# Nanobody mutations against a deltaproteobacterial phosphodiesterase

The surface this nanobody covers combines a largely nonpolar patch, formed by helices and nearby loops, with a stretch of polar and acidic loop residues. It belongs to a phosphodiesterase from unclassified Deltaproteobacteria, and the sequence may be just one domain of the protein. All structures and binding outcomes here are predictions, with no affinity measurements behind them.

Target: MRILCIADIHGHLAPLQQVLAFGKMQGCTLVLAAGDLCFPGAEPLQTWKALMTVRAHCVQGVSDRALAVVDPDDLSAWDAQQEQRIERLRRTQQELGDVILERLQRLPTIFRMTLEDGGELLLVHGSPSDPSTAITHDMTDEEILPLLDDEGASVVVCGGGHVPFERQVESTRIVCAGSVGESPTPGVIHAAILDTSSAGVQVRIVQLVIGEKP

Starting nanobody: EVQLLESGGGLVQAGDSLRLSCAASGRTDLLIAMGWFRQAPGKEREFVAAINLSRGYTYYADSVKGRFTISRDNAKNTVYLQMNSLKPEDTAIYYCAANVFFSRYTVTDPNEWDYWGQGTQVTVSS

Modelled complex:
């Protein structure tokens, strides 16, 4: 099976459309989305619809929960720039509407699947222990281990880190997909592709340039 | 609604220590991180320190690293800033802040913080 793993789309439709088209061309038959789907980018509704069209398995990220539960009237603004941020939140909530906001609130924090080799894959935002605490490339194994919560998974796919990487930590392969919409490197889309079989899992970290055709 | 109340500011001499407190009240279940910013007269607000409220990961501005320590007491919904080896350039109004959209990559940007206290003055004389 070939799996496209994405994260941290943040409401940026064009990069999402590009990486989904790439995944289709690569023969991916499953899409895993590790949260932070719709905010603060300009196309939250179309981003959500694109994920639903491909039947992506989505988990709840920090911004997904915040969209569902935060009242923008309760936020503080220091200056006009912060006021624009509050208005963007309000507009995003209005564009998505109550039905989609309720679905964001009900997104699971963990998605689980059994792999062909008998191992388990977890899809999470941040880390298995906490969606707000990302596993990042600059952490040591000793820092990562408590974040895994001893779940016994053979593969953990996560978002929240925005810098993609893959690393084996004891019995667990960690795959941080990076960010589709908000890479630390301007103009770049990050994703991962998993090739799964009875022989195990092969991981490819993928980088696309926004606007370039394959 | 979330309200943040700072305390512990004052006038000290260079080399002294101070401890700031920030108590959060209201919908504190929404908060992901709390932190401190400071603003000297005629200058822009600058990041000092932050702490993730779940696992307690801490972040510091380079100018205070090694001298300041941020900590939390989740049972009291309070964060502390222990300020050691204070210098005259640490003189500022210190603001407590909290957010619901925390990211380690935007932690130093005051526009990424959603709730603010009214501030407490810290003055360090030479």

Residues are numbered sequentially along each chain, without an antibody numbering scheme. The nanobody binds mainly through its three variable loops, CDR1, CDR2 and CDR3. Each trial mutates the incumbent, the best design so far, and is compared with it. Target residues are marked as such, and all others are the nanobody's.

## Trial 1: Arg55 to His

Changing Arg55 to His in CDR2 is predicted to destabilize the complex severely. The arginine hydrogen-bonds to target Ser129 and lies against target Thr133 and Leu147. A short, rigid imidazole may fit that space poorly, but the variant has no reliable placement in which to check. The starting design remains the incumbent.

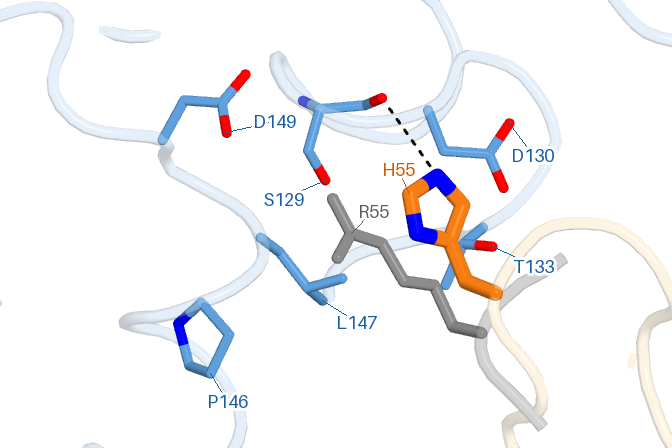
Arg55 to His near target Ser129, Thr133 and Leu147, with the old side chain gray, the new one orange and target residues blue. Here and below, any dashes link polar atoms that lie close in one sampled model; the text follows the consensus of the predictions, so the two can differ.

## Trial 2: Ser54 to Gln, Tyr115 to Ala

Ser54 to Gln in CDR2, with Tyr115 to Ala in CDR3, gives a much poorer predicted binder. In the incumbent, the serine hydrogen-bonds to target Asp130 and the tyrosine rests on target Leu75. The variant cannot be docked with confidence, so neither mutation can be singled out, and both are dropped.

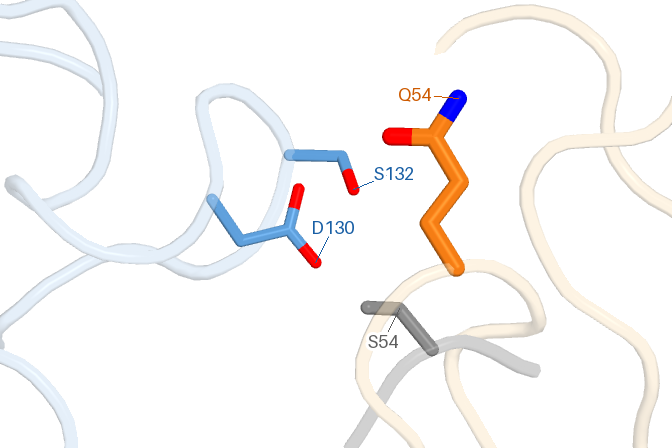
Ser54 to Gln beside target Asp130 and Ser132.

## Trial 3: Phe102 to Ala, Arg104 to Tyr

The CDR3 pair Phe102 to Ala and Arg104 to Tyr is computed to be unfavorable. Position 102 only grazes target Val62 either way. Arg104 hydrogen-bonds to target Thr136 and forms a salt bridge with target Asp138, whereas the tyrosine lies against target His162. Hydrogen bonds from Tyr105 to target Gly161 and from Asn111 to target Arg85 also vanish, suggesting that the loop shifts. Neither mutation is kept.

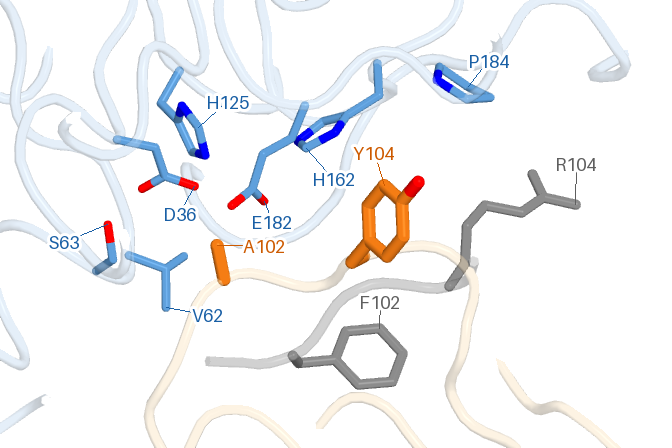
Arg104 to Tyr and Phe102 to Ala near target Val62 and His162, with the old binder laid onto the new pose.

## Trial 4: Ser54 to Asn, Tyr105 to Arg

Ser54 to Asn together with Tyr105 to Arg is predicted to improve binding. Asparagine keeps the hydrogen bond to target Asp130 and sits more snugly against it. In CDR3, the tyrosine's contact and hydrogen bond with target Gly161 give way to an arginine that lies along target His162 and hydrogen-bonds to it. Framework residues Glu1 and Trp116 also settle against target Asp74 and Ser76, respectively. Either mutation could be responsible, and both enter the incumbent.

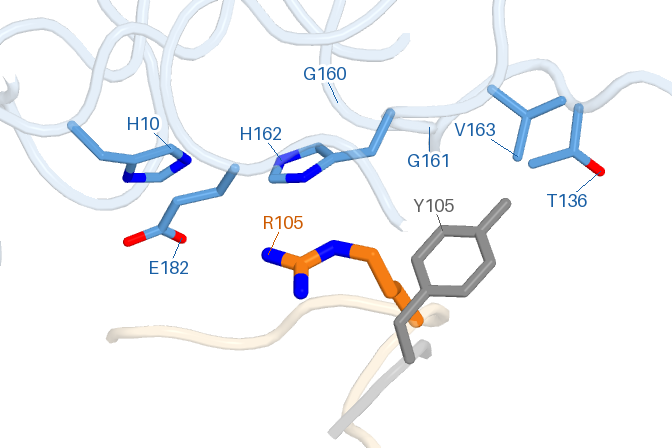
Tyr105 to Arg beside target Gly161 and His162.

## Trial 5: Phe102 to Ile

With Phe102 changed to Ile, the nanobody is expected to be a far weaker binder. The phenylalanine merely brushes target Val62 and Ser132, so its contacts do not explain why the variant finds no dependable binding mode. The ring may help shape CDR3, and it stays.

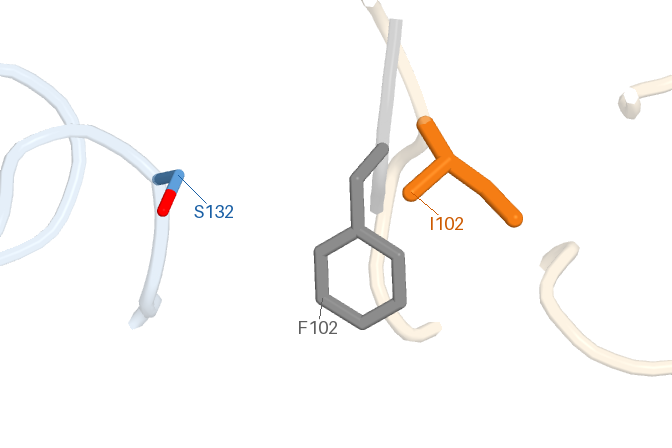
Phe102 to Ile near target Ser132.

## Trial 6: Asn54 to Lys, Ser103 to Ile

Asn54 to Lys and Ser103 to Ile are together predicted to impair binding greatly. Asn54 hydrogen-bonds to target Asp130, while Ser103 in CDR3 has no consistent target contact. Lysine might complement the aspartate's charge, but could be too long here, and isoleucine could disturb its own loop. The variant's placement is too uncertain to tell, and the incumbent stands.

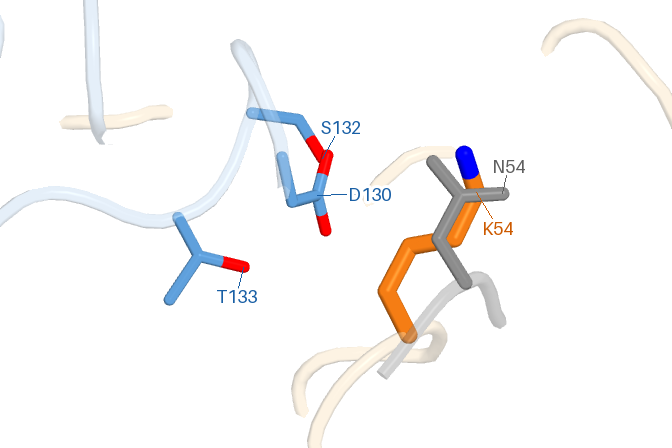
Asn54 to Lys beside target Asp130, Ser132 and Thr133.

## Trial 7: Arg104 to Glu

Reversing a charge with Arg104 to Glu yields a much better predicted binder. The arginine's links to target Thr136 and Asp138 are replaced by a hydrogen bond to the backbone of target Ala134. Asn54 gains a hydrogen bond to target Ser132, while Pro110 loses contact with target Trp78.

A carboxylate is a good acceptor for a backbone NH, and anchoring there may seat the loop better than an exposed salt bridge does. Glu104 joins the incumbent.

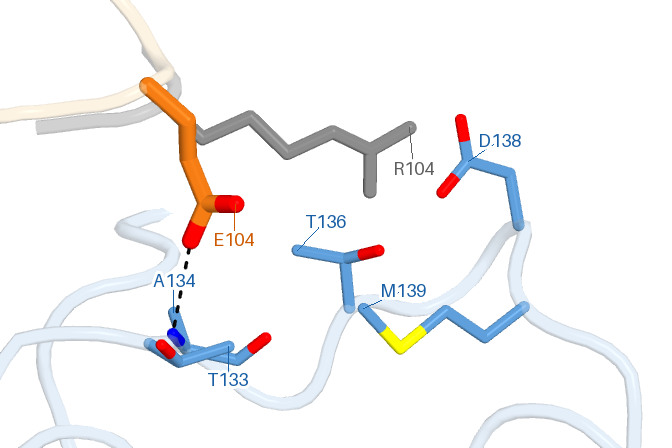
Arg104 to Glu near target Ala134, Thr136 and Asp138.

## Trial 8: Asn52 to Arg, Glu104 to Arg

Asn52 to Arg in CDR2, combined with Glu104 to Arg, is computed to be highly unfavorable. The replaced residues hydrogen-bond to target Ser132 and the backbone of target Ala134, respectively, and the variant has no trustworthy pose. Undoing the previous mutation probably contributes, leaving the effect of Arg52 unknown. Both are discarded.

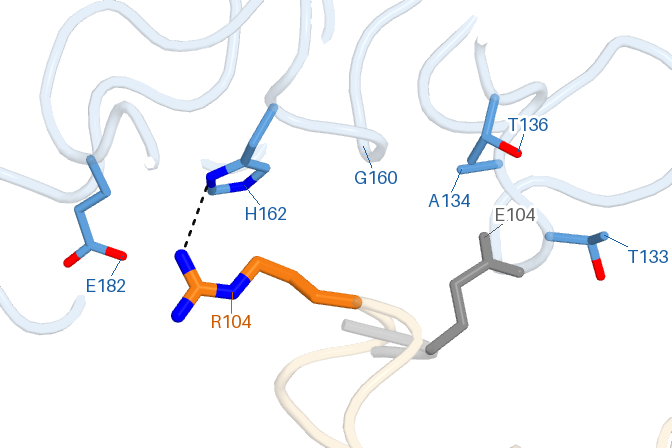
Glu104 to Arg near target Thr133, Ala134 and Thr136.

## Trial 9: Asp29 to Ala, Phe101 to Val

Asp29 to Ala in CDR1 and Phe101 to Val in CDR3 make a far poorer predicted binder. Asp29 forms a backbone hydrogen bond with target Arg65, and Phe101 nestles among target Phe39, Ser63, Ala66 and Leu89. Valine could leave much of that pocket empty, though the paired change and an unresolved pose prevent a firm assignment. The incumbent is unchanged.

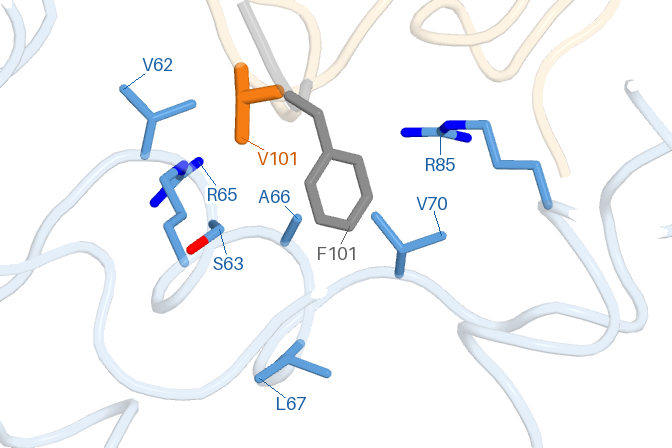
Phe101 to Val near target Val62, Ser63 and Ala66.

## Trial 10: Phe101 to Tyr, Trp113 to Tyr

Placing Tyr at both Phe101 and Trp113 in CDR3 is predicted to destabilize the complex substantially. Tyr101 touches target Val62 and Ser63 but lacks the phenylalanine's contacts with target Phe39, Ala66 and Leu89, perhaps because the pocket cannot accommodate a hydroxyl. Tyr113 makes a backbone hydrogen bond with target Gln82, which the tryptophan only skims. Elsewhere, Val100 leaves target Ala66 and Trp116 loses its hydrogen bond to target Ser76. The pair is set aside.

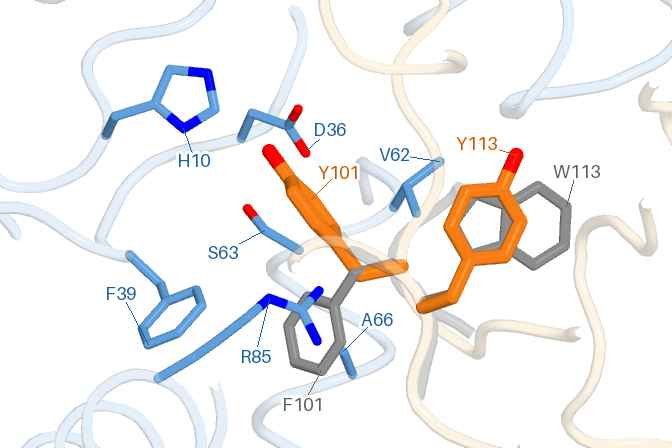
Phe101 to Tyr and Trp113 to Tyr, with target Phe39, Val62, Ser63 and Ala66.

## Trial 11: Phe101 to Leu

Phe101 to Leu alone is expected to give a much weaker binder. Leucine still meets target Phe39, Ser63 and Ala66 and adds target Val62, but misses target Leu89. Asp29, Val100 and Glu104 lose their contacts with target Arg65, Ala66 and Ala134, respectively, and a new salt bridge from Glu112 to target Arg85 does not compensate. The pocket appears to need the phenyl ring's shape as well as its hydrophobicity, so Phe101 remains.

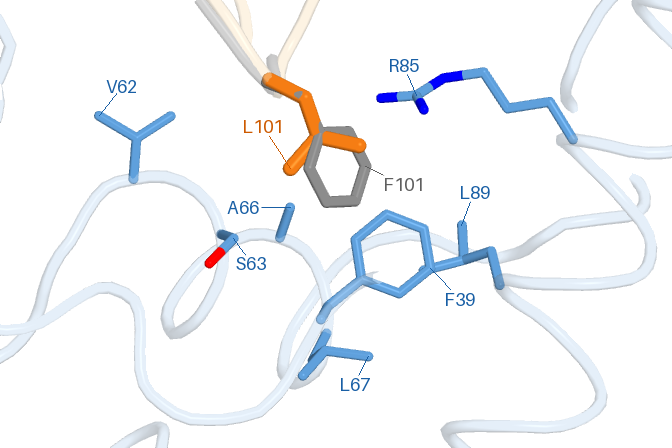
Phe101 to Leu among target Phe39, Ser63, Ala66 and Leu89.

## Trial 12: Arg55 to Leu, Asn111 to Gly

Arg55 to Leu, with Asn111 to Gly in CDR3, is predicted to stabilize the complex. In the incumbent, Arg55 touches target Asp130 and hydrogen-bonds to the backbone of target Pro146. Leucine instead rests against target Asp130 and Thr133. Glycine gives up the asparagine's hydrogen bond to target Gln81 and only lightly meets target Gln82 and Arg85. Compact packing at 55 or backbone freedom at 111 could explain the gain, and both mutations are carried forward.

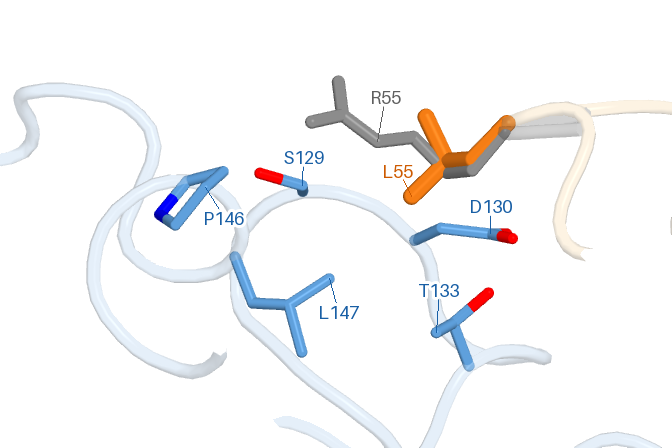
Arg55 to Leu near target Asp130, Thr133 and Pro146.

## Trial 13: Val100 to Glu, Asp114 to Trp

The CDR3 mutations Val100 to Glu and Asp114 to Trp are computed to be strongly unfavorable. Glutamate keeps the valine's contact with target Val70 but loses target Ala66, and brings charge to a nonpolar patch. Tryptophan spreads across target Phe39, Leu75, Arg85 and Leu89, sacrificing the aspartate's salt bridge to target Arg85 and backbone hydrogen bond with target Ser76. Asp29, Asn52 and Asn54 also lose hydrogen bonds, suggesting that the whole nanobody shifts. Neither mutation is retained.

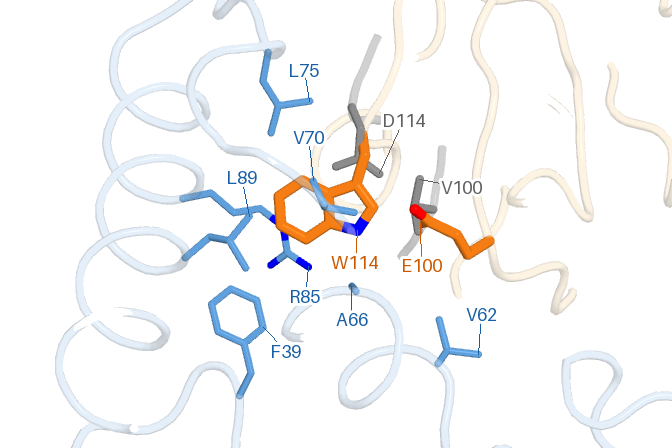
Asp114 to Trp and Val100 to Glu near target Ala66, Val70, Leu75 and Arg85.

## Trial 14: Leu30 to Ala, Ile32 to Leu

In CDR1, Leu30 to Ala with Ile32 to Leu is predicted to impair binding sharply. Leu30 covers target Val69 and makes a backbone hydrogen bond with target Arg65, while alanine does neither. Leu32 keeps the isoleucine's contact with target Ser132 and adds target Val62. Asp29, Asn54 and Val100 lose contacts too. Uncovering target Val69 is a plausible cost, though it is not tested alone, and the incumbent holds.

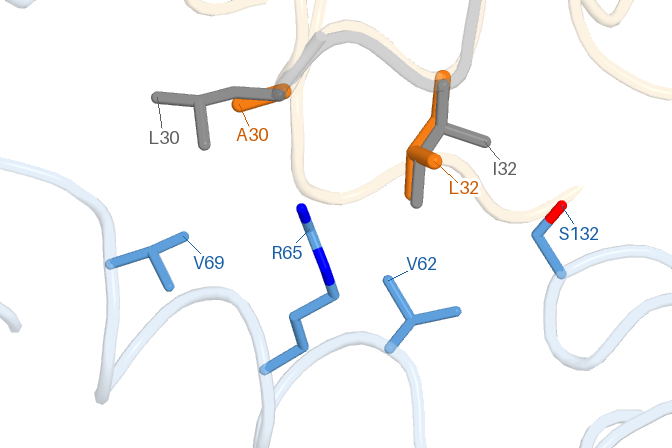
Ile32 to Leu and Leu30 to Ala near target Val62, Arg65, Val69 and Ser132.

## Trial 15: Asn54 to Ala

Trimming Asn54 to Ala produces a poorer predicted binder. The amide hydrogen-bonds to target Asp130 and Ser132, whereas the methyl group scarcely reaches the aspartate. This single change suggests that those polar contacts are useful, and Asn54 is kept.

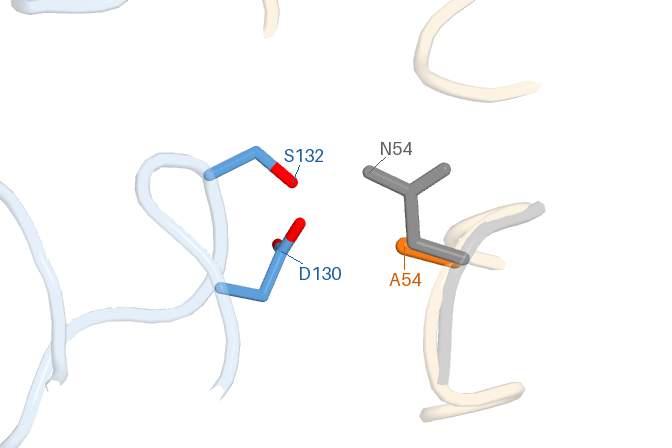
Asn54 to Ala beside target Asp130 and Ser132.

## Trial 16: Asp114 to Asn

Asp114 to Asn is expected to make a weaker binder. The backbone hydrogen bond with target Ser76 survives, but the salt bridge to target Arg85 is gone, and Leu30, Val100 and Trp116 also lose contacts. Since the two side chains are nearly the same size, the missing charge is the likely cause. Asp114 stays.

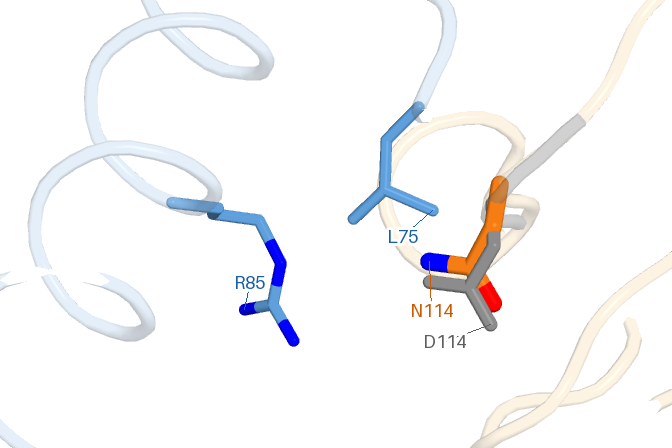
Asp114 to Asn near target Leu75 and Arg85.

## Trial 17: Leu30 to Phe, Arg105 to Ser

Leu30 to Phe and Arg105 to Ser together are predicted to destabilize the complex greatly. The leucine engages target Arg65 and Val69, and the arginine target His162. Phenylalanine may be too bulky or serine too short, but the model cannot place the variant reliably. Both are left out.

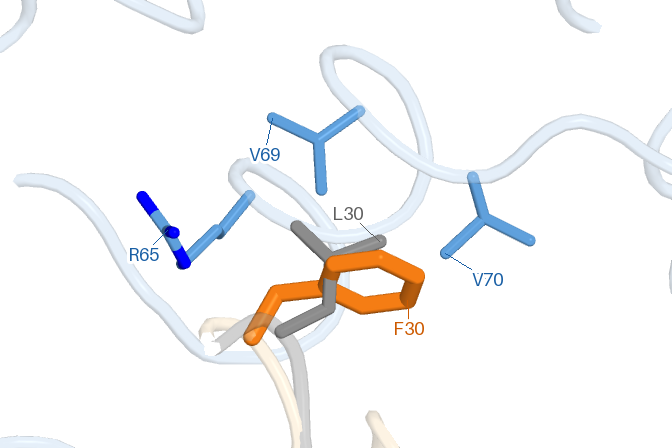
Leu30 to Phe near target Arg65, Val69 and Val70.

## Trial 18: Ile32 to Met, Pro110 to Met

Introducing Met at Ile32 and at Pro110 in CDR3 is computed to be very unfavorable. Ile32 leans on target Ser132, while Pro110 contacts target Trp78 and forms a backbone hydrogen bond with target Gln82. Flexible methionines may loosen loops that these more constrained residues support, although no convincing pose emerges to confirm it. The incumbent is retained.

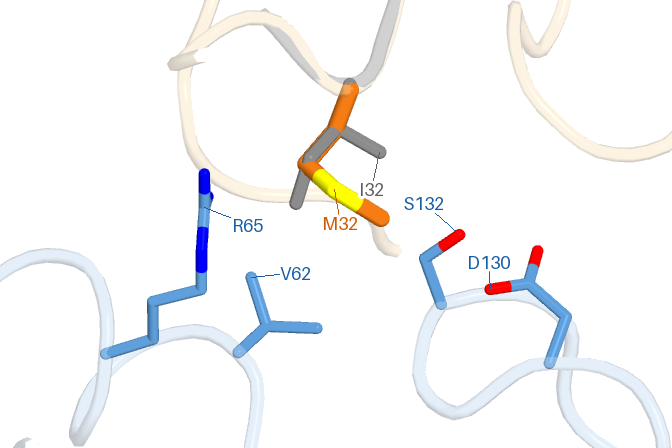
Ile32 to Met near target Val62 and Ser132, with the variant laid onto the earlier design's pose.

## The final design

The best design overall comes from trial 12 and carries Ser54 to Asn, Arg55 to Leu, Arg104 to Glu, Tyr105 to Arg and Asn111 to Gly. It is a far better predicted binder than the starting nanobody, with a confidently modelled interface.

Final nanobody: EVQLLESGGGLVQAGDSLRLSCAASGRTDLLIAMGWFRQAPGKEREFVAAINLNLGYTYYADSVKGRFTISRDNAKNTVYLQMNSLKPEDTAIYYCAANVFFSERTVTDPGEWDYWGQGTQVTVSS

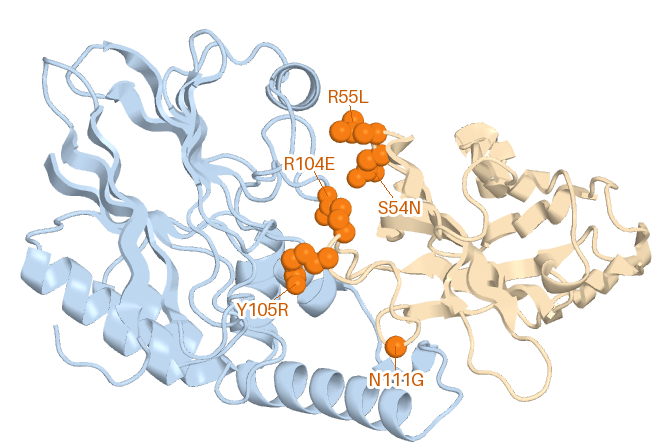
The whole final complex, with the target pale blue, the binder pale orange and side chains that differ from the start as orange spheres.

## What this target wants from a binder

Single mutations give the clearest guidance. The predictions favor phenylalanine at 101, in the pocket of target Phe39, Ser63, Ala66 and Leu89, and glutamate at 104, facing the backbone of target Ala134. They favor a negative charge at 114, opposite target Arg85, and a short polar side chain such as asparagine at 54, beside target Asp130 and Ser132. Phe102 is worth preserving despite its slight contact.

Paired mutations lend more tentative support to nonpolar Leu30 and Val100 over target Ala66, Val69 and Val70, and to Leu55 against target Thr133. The same goes for Arg105 at target His162, Gly111, and keeping Ile32, Asn52, Pro110 and Tyr115.

The predictions disfavor leucine at 101, isoleucine at 102, histidine at 55, arginine at 104, and removing the polar group at 54 or the charge at 114. Long side chains at 54 appear only in pairs predicted to bind much more weakly. Extra local contact is no guarantee of a gain, so a mutation is best judged by whether the rest of the modelled interface stays seated.